Student: The target is a BF3164 family lipoprotein from Bacteroides fragilis: MAELPFDAGEVSGLEKGTVFGGILKANSKQSKFVLSIRASDVFEIYRVSDDGINRVYVSPFKHIPKTWKKGGGYAIDYNQSIGGIKNIAVSDDLICFSLFLQNYNEAAKTDFASNELFCFDWDGNKVKKYVLPFPIGNFCIDGTHIYGVRNFEDKIIIYRFNM

The starting design is a 69-residue minibinder: MIEEFTFSKEEFDRMVRKAAEYFGVSESDVEALLEHPSPDGLLFQPEQAFPDKAKAIIVTKDGEVFPVN

Computed backbone of the complex, before any changes:
Amino acid sequence: MAELPFDAGEVSGLEKGTVFGGILKANSKQSKFVLSIRASDVFEIYRVSDDGINRVYVSPFKHIPKTWKKGGGYAIDYNQSIGGIKNIAVSDDLICFSLFLQNYNEAAKTDFASNELFCFDWDGNKVKKYVLPFPIGNFCIDGTHIYGVRNFEDKIIIYRFNM
Amino acid sequence: MIEEFTFSKEEFDRMVRKAAEYFGVSESDVEALLEHPSPDGLLFQPEQAFPDKAKAIIVTKDGEVFPVN
Repeated sequence: MAELPFDAGEVSGLEKGTVFGGILKANSKQSKFVLSIRASDVFEIYRVSDDGINRVYVSPFKHIPKTWKKGGGYAIDYNQSIGGIKNIAVSDDLICFSLFLQNYNEAAKTDFASNELFCFDWDGNKVKKYVLPFPIGNFCIDGTHIYGVRNFEDKIIIYRFNM
Repeated sequence: MIEEFTFSKEEFDRMVRKAAEYFGVSESDVEALLEHPSPDGLLFQPEQAFPDKAKAIIVTKDGEVFPVN
């Protein structure tokens, strides 16, 4: 994990990965991957080549993780932190995720519900945002459609819509 | 326009179980692969990492598996 894009105090390289690292997804060629940063609206894009792994994009961010020192190391203060990228689905062309922008404890009351999907290309350019009439659960994309699963009463509903 | 396809939990669990058996992977790995729902079943598209270069399959809600090229 490269250097954090924000000041987190004096954290070790191992702590940067184990404390702040979130969801990791790679494109099908495994030439790039996206990494979310826990308890924030930050994500990073890395390129994998013969020369190694290089960070090539850091999202603009409004919220960084709040931390406190616990037992000789750092921990995320989920009571003071806002936000998180909950689900990431990728295709060869797109990175799509849901985001909650609430305090972690408040978000937990609704199982981290969000009805918005944010989609970026693998260079970090914003492509589109989708607003659904229901909370987003698990979902995937195939470059043409978004497919998701939601529960309603005793039934499983699979939904599909055009990107 | 959002299209919706509804299954009972028993039907969904059966389809997921059959797809996991076919691909030789866990049920949680299979749930992320579903595409192209219809009233009678689901299409599952394997990832390149799945063993034996498995092809896409259609699983009916009765649990019948039909490979697709």

How does it sit?

Tutor: Its first strand pairs with a target strand, with backbone hydrogen bonds from binder Glu3, Phe5 and Phe7 to target Arg160, Ile158 and Ile156. Binder Phe12, Leu34, Pro37 and Leu42 also gather around target Ile158. All the structures and outcomes here are computational predictions, plausible but not measured in any experiment.

Student: The first mutant has arginine in place of the binder's Glu4, which forms a salt bridge with target Arg150, and histidine in place of Phe12, which lies against target Ile156 and Ile158. What happens?

Tutor: It ranks far lower, with no reliable placement, so the starting design stays. Arginine may repel target Arg150, and histidine may be too polar for the isoleucines.

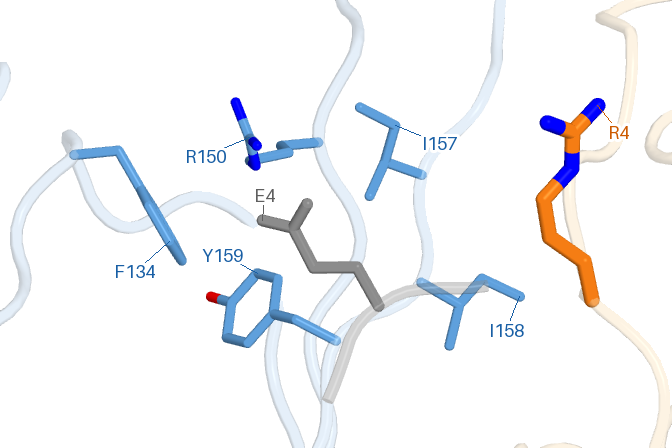
Arginine in place of Glu4, overlaid on the earlier pose near target Arg150 and Ile157, with the old side chain gray, the new orange and target residues blue. Throughout, dashed lines are the polar contacts of just the one model drawn; the discussion ignores those that don't recur across predictions.

Student: Next come serine in place of Met1, asparagine in place of Ala32, phenylalanine in place of Glu35 and tryptophan in place of Gln48. Glu35 touches target Tyr147 and sits near target Asp142; the others only graze the target.

Tutor: This is a better predicted binder and becomes the best design so far. Phe35 lies against target Cys140, Val149 and Ile158, while the other new residues make little contact. Trading a repelled charge for nonpolar packing plausibly helps, though no edit is isolated.

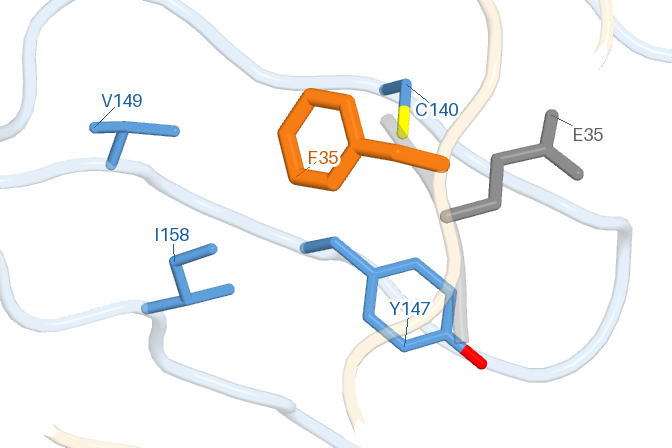
Phenylalanine in place of Glu35 by target Cys140, Tyr147, Val149 and Ile158, with the old binder overlaid on the new pose.

Student: What about lysine in place of Glu3, valine in place of Glu4, asparagine in place of Ser8 and phenylalanine in place of Pro37? On the target, Glu3 pairs with Arg160, Glu4 touches Ile157 and Tyr159, Ser8 brushes Asp154 and Ile156, and Pro37 meets Tyr147 and Ile158.

Tutor: The mutant ranks far lower, has no dependable pose and is dropped. Lysine facing target Arg160 turns attraction into repulsion, which is one possible cause.

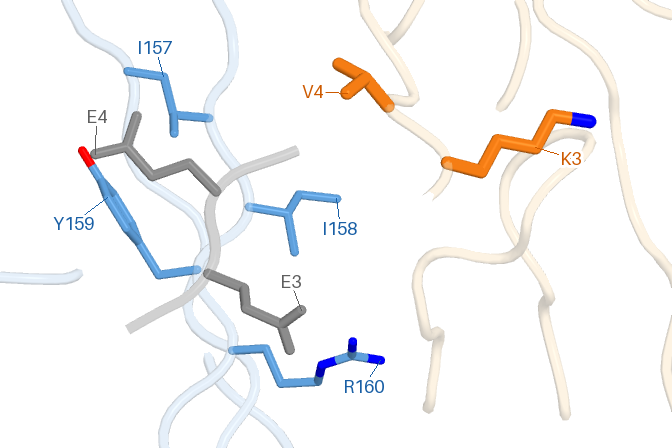
Lysine in place of Glu3 and valine in place of Glu4, overlaid on the earlier pose by target Ile157, Tyr159 and Arg160.

Student: And phenylalanine in place of Leu34, which now rests on target Cys140?

Tutor: The ranking is about the same, so leucine stays. The ring also rests on target Cys140, apparently finding no new partner.

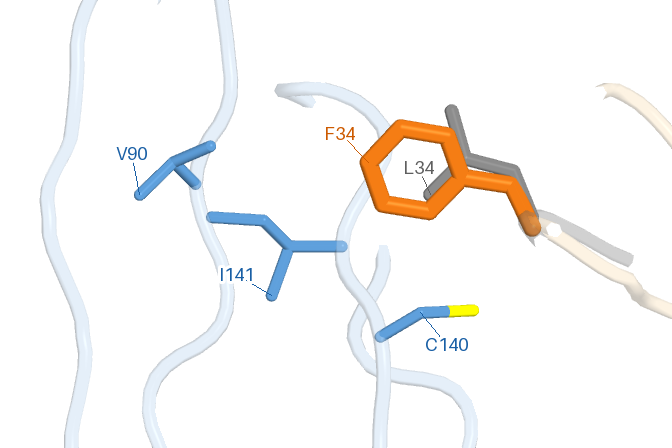
Phenylalanine in place of Leu34, with target Val90, Cys140 and Ile141.

Student: How about tyrosine in place of Phe12, the helix residue against target Ile156?

Tutor: It is expected to be a stronger binder, and tyrosine is kept. It touches the same isoleucine, while binder Phe35 gains target Phe139 and Tyr147, and Trp48 reaches target Gln30. The hydroxyl shows no target hydrogen bond, so its benefit may be indirect.

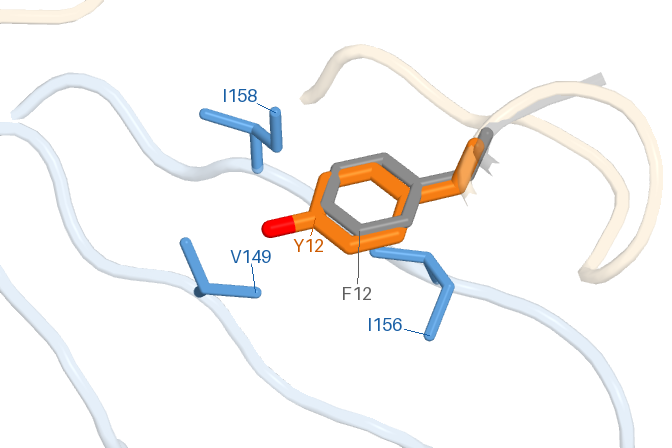
Tyrosine in place of Phe12, with target Val149, Ile156 and Ile158.

Student: Now take glycine in place of Leu33, a loop residue grazing target Cys140, with phenylalanine in place of Leu34, which leans on that cysteine.

Tutor: This ranks higher, and both edits carry forward. Phe34 now spreads over target Cys140, Ile141, Asp142 and Tyr147. Since phenylalanine alone made little difference, glycine's flexibility may let the ring settle, though Tyr12 is also new since then.

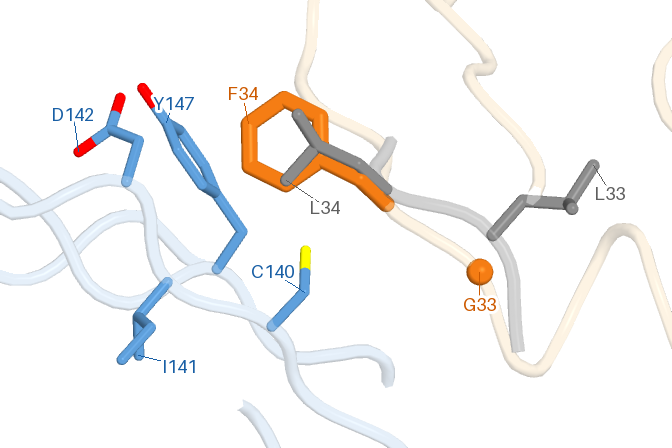
Glycine in place of Leu33 and phenylalanine in place of Leu34, with target Cys140, Ile141, Asp142 and Tyr147.

Student: Another mutant has leucine in place of Phe5, glutamine in place of Ser8, and tryptophan in place of both Tyr12 and Pro37. On the target, Phe5 covers Ile158 and Arg160, Ser8 and Tyr12 lie by Ile156, and Pro37 meets Tyr147 and Ile158.

Tutor: It is a far poorer predicted binder and is set aside. Leu5 keeps its backbone bond but loses its packing, Trp37 trades target Ile158 for Arg160, and Phe34 leaves target Tyr147. The bulky tryptophans may disturb the fit.

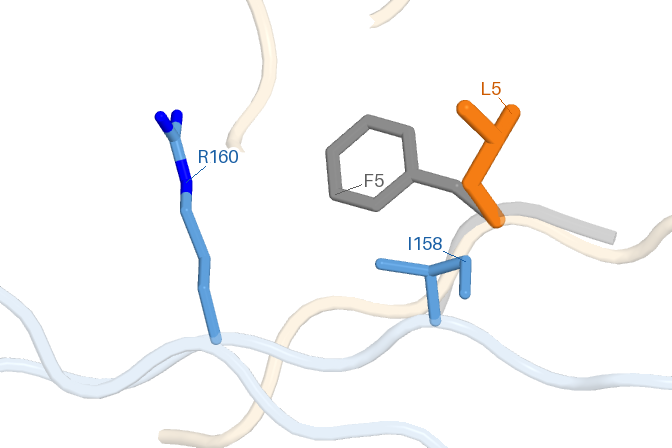
Leucine in place of Phe5, with target Ile158 and Arg160.

Student: Suppose we have glutamine in place of Ser1, phenylalanine in place of Tyr12 and phenylalanine in place of His36. Ser1 skims the target's end, Tyr12 touches its Ile156, and His36 its Tyr147.

Tutor: That ranks far lower, and none is kept. Phe36 adds target Cys140, but binder Glu31 loses a backbone hydrogen bond to target Asn138, and Ile2 and Glu3 lose some packing. Undoing the tyrosine probably contributes.

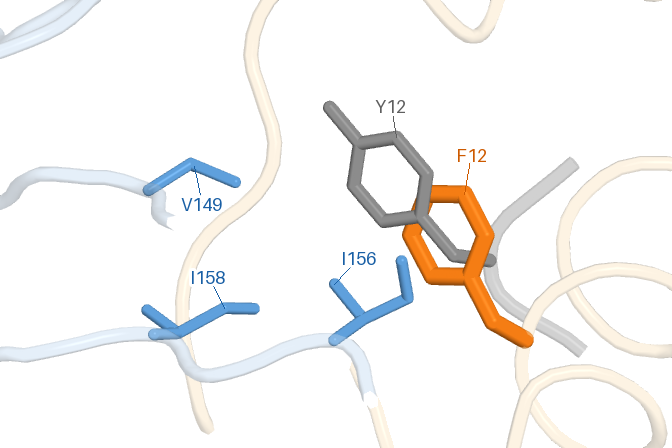
Phenylalanine in place of Tyr12, with target Val149, Ile156 and Ile158.

Student: What of phenylalanine in place of Ile2, aspartate in place of Ser8 and tyrosine in place of Phe35? Ile2 lies among target Pro133, Phe134, Tyr159 and Phe161, Ser8 brushes target Ile156, and Phe35 covers the patch around target Val149.

Tutor: A weaker binder is expected, so these go no further. Phe2 keeps the same partners, and Asp8 gains a salt bridge with target Lys155. Tyr35 hydrogen-bonds to the backbone of target Asn138 but loses target Phe139, Tyr147, Gly148 and Ile158. The polar gains may not repay the lost packing.

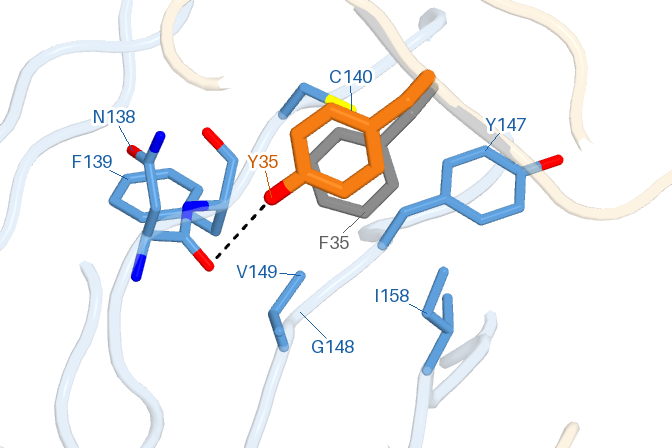
Tyrosine in place of Phe35, with target Asn138, Phe139, Cys140, Tyr147, Val149 and Ile158.

Student: Consider isoleucine in place of Glu3, phenylalanine in place of Tyr12 and leucine in place of Phe34. The old residues touch target Arg160, Ile156 and the patch around Ile141, respectively.

Tutor: The mutant ranks lower and is discarded. Ile3 keeps the backbone bond but cannot form the salt bridge, Leu34 reaches only target Cys140, and Phe12 lacks the helpful hydroxyl. Any of these could matter.

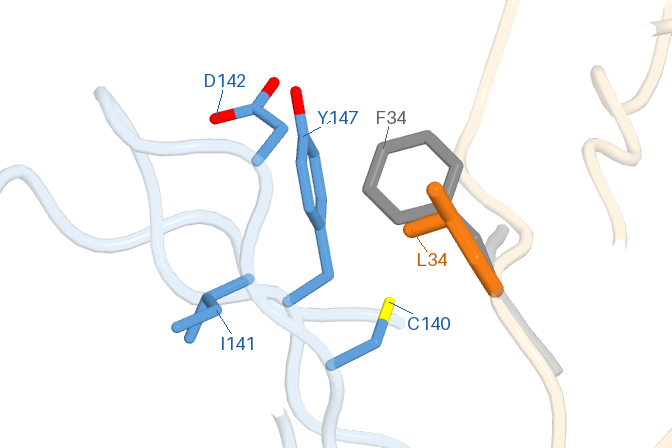
Leucine in place of Phe34, with target Cys140, Ile141, Asp142 and Tyr147.

Student: Then there is glutamate in place of His36, serine in place of Gly41 and aspartate in place of Glu47. His36 rests on target Tyr147, Gly41 has no lasting contact, and Glu47 pairs with target Lys25.

Tutor: This one ranks higher and becomes the best design so far. Glu36 both touches and hydrogen-bonds to target Tyr147, Asp47 preserves the salt bridge, and Ser41 stays out of contact. A carboxylate suits a tyrosine hydroxyl, so that bond may help, but the credit cannot be assigned.

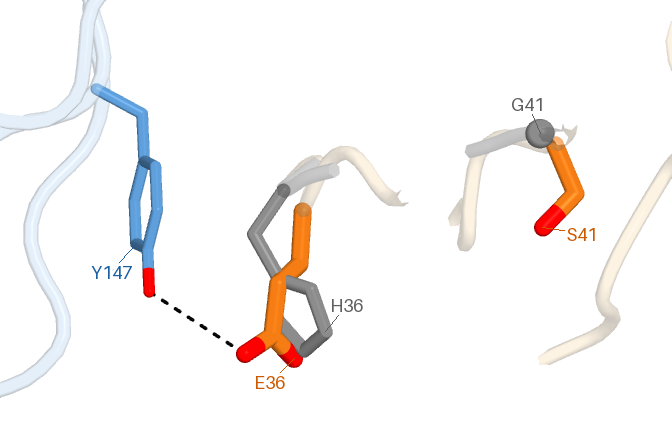
Glutamate in place of His36 and serine in place of Gly41, with target Tyr147.

Student: What does glycine in place of Phe7 do? That residue bonds to the backbone of target Ile156 and leans on target Ile158.

Tutor: The ranking hardly moves, and phenylalanine stays. Gly7 keeps the backbone bond while the contacts at the binder's tip rearrange. The strand pairing seems to matter more here than the ring.

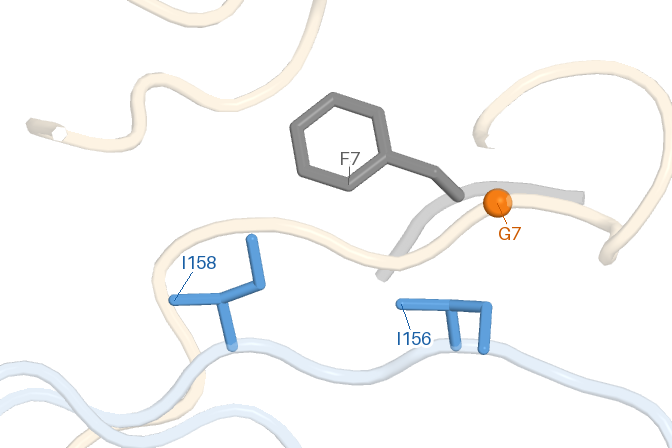
Glycine in place of Phe7, with target Ile156 and Ile158.

Student: How about valine in place of Ile2, isoleucine in place of Val25 and glutamate in place of Gln45? Only Ile2 steadily touches the target, at Pro133, Tyr159 and Phe161.

Tutor: It ranks about level and is not adopted. Val2 loses target Pro133 but keeps the aromatic partners, which may suffice. The other two remain off the interface.

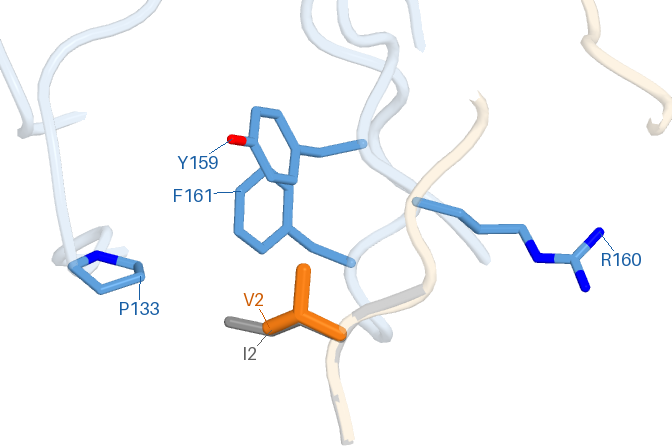
Valine in place of Ile2, with target Pro133, Tyr159 and Phe161.

Student: Next are serine in place of Phe7, alanine in place of Gly33, alanine in place of Glu36 and arginine in place of Leu42. Phe7 and Leu42 touch target Ile158, Gly33 skims target Cys140, and Glu36 bonds to target Tyr147.

Tutor: A much weaker binder is expected, with no trustworthy pose, so nothing is kept. As the ring at position 7 seems dispensable, I suspect the charge beside target Ile158, the lost hydrogen bond or the stiffer loop.

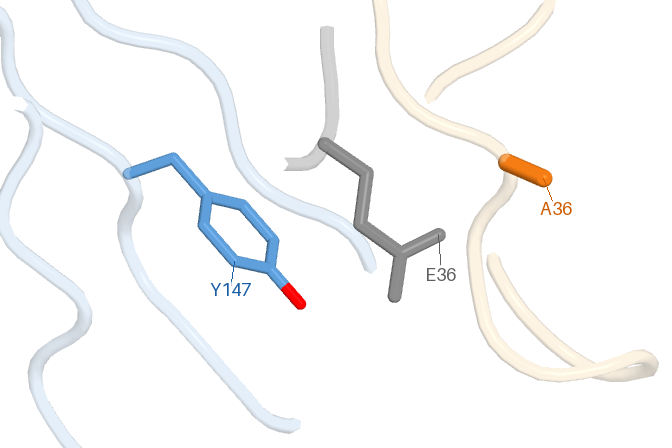
Alanine in place of Glu36, overlaid on the earlier pose by target Tyr147.

Student: And valine in place of Ile2 by itself, against target Pro133, Tyr159 and Phe161?

Tutor: The ranking is essentially unchanged, so isoleucine remains. Again the contact with target Pro133 goes, suggesting it adds little.

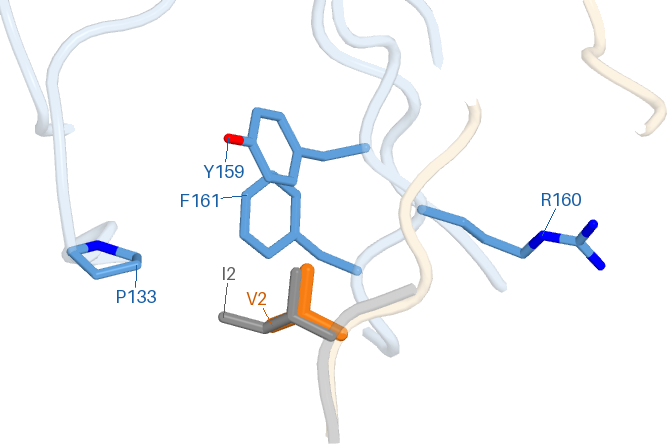
Valine in place of Ile2, with target Pro133, Tyr159, Arg160 and Phe161.

Student: What about proline in place of Glu3, asparagine in place of Gly33 and valine in place of Glu36? Their present target neighbours are Arg160, Cys140 and Tyr147, respectively.

Tutor: It ranks far lower and is dropped. The binder shifts, and none of the new residues holds a steady contact. Proline lacks the backbone hydrogen that strand pairing uses, so it may unfasten that end, though the other edits could contribute.

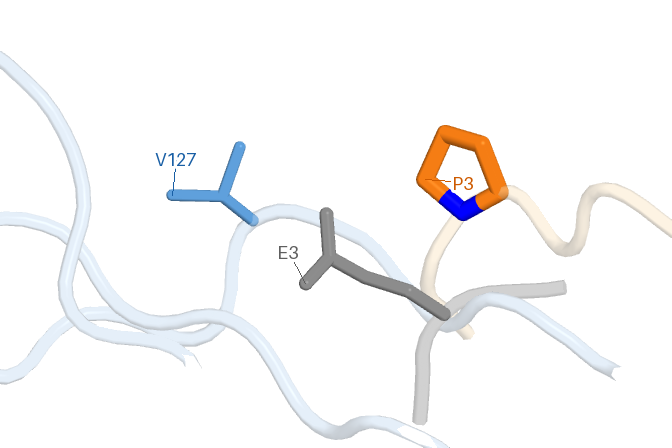
Proline in place of Glu3 near target Val127, with the old binder overlaid on the new pose.

Student: Take valine in place of Ile2, by target Pro133, with lysine in place of Phe35, which covers target Phe139, Cys140, Tyr147, Val149 and Ile158.

Tutor: This is a poorer predicted binder, so neither is kept. Lys35 only brushes the patch. Since valine alone is neutral, the likely cause is a flexible, charged chain replacing a well-seated ring.

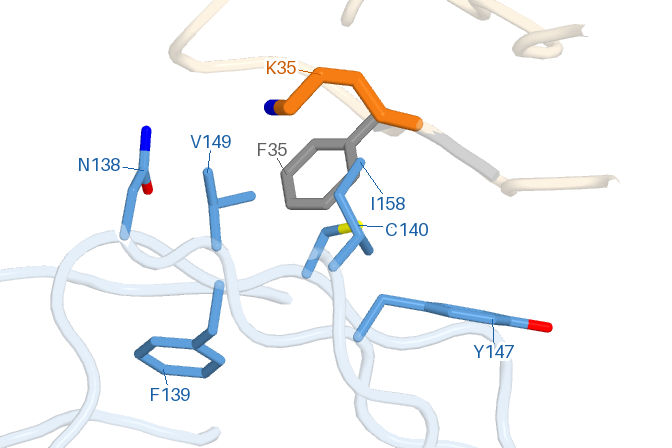
Lysine in place of Phe35, with target Phe139, Cys140, Tyr147, Val149 and Ile158.

Student: And threonine in place of Ser1, which grazes target Arg160 and Asn162, with serine in place of Leu42, which touches target Ile158?

Tutor: The mutant ranks far lower and is set aside. It takes a different pose, with neither new residue in steady contact. Losing leucine's nonpolar bulk seems the likelier cause, though it is not isolated.

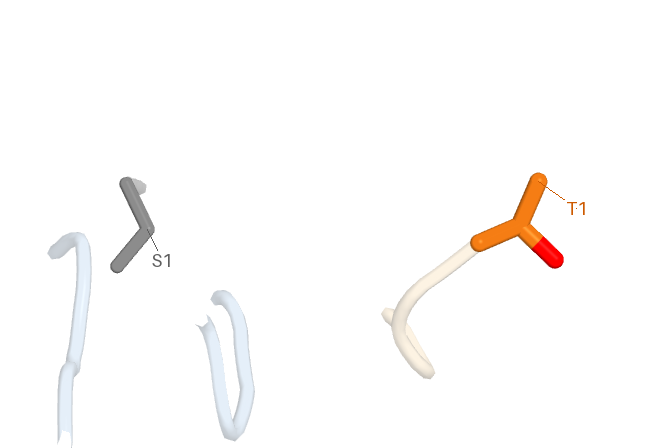
Threonine in place of Ser1, with the old binder overlaid on the new pose and no target residue near enough to draw.

Student: Which design is best overall?

Tutor: The one carrying Ser1, Tyr12, Asn32, Gly33, Phe34, Phe35, Glu36, Ser41, Asp47 and Trp48. It ranks far higher than the start, with a confidently predicted interface.

Its sequence is: SIEEFTFSKEEYDRMVRKAAEYFGVSESDVENGFFEPSPDSLLFQPDWAFPDKAKAIIVTKDGEVFPVN

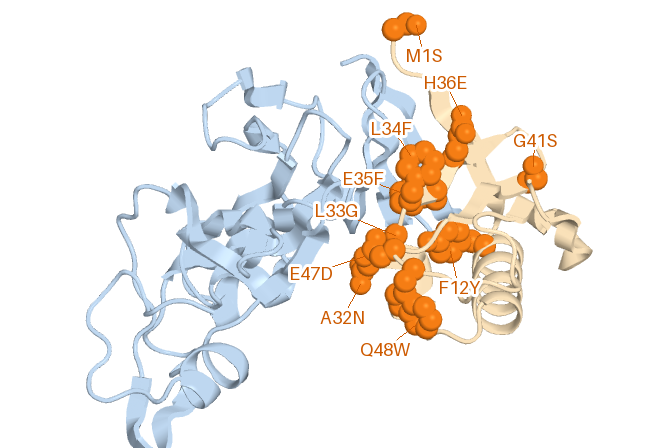
The final complex, with the target pale blue, the binder pale orange and side chains that differ from the start as orange spheres.

Student: So what does this target want from a binder?

Tutor: The predictions favor a binder strand whose positions 3, 5 and 7 pair with target Arg160, Ile158 and Ile156, beside nonpolar packing around target Cys140, Tyr147, Val149 and Ile158. On the binder, that means phenylalanine at 35, phenylalanine at 34 following glycine, and tyrosine at 12, with Phe5, Pro37 and Leu42 retained. Acidic side chains at 3, 36 and 47 suit target Arg160, Tyr147 and Lys25. Position 2 tolerates valine, and position 7 can do without its ring.

They disfavor charge at 35, polar residues at 42, large rings at 37, proline at 3 and positive charges at 3 or 4. Most of those warnings come from combined edits, so each is less certain individually.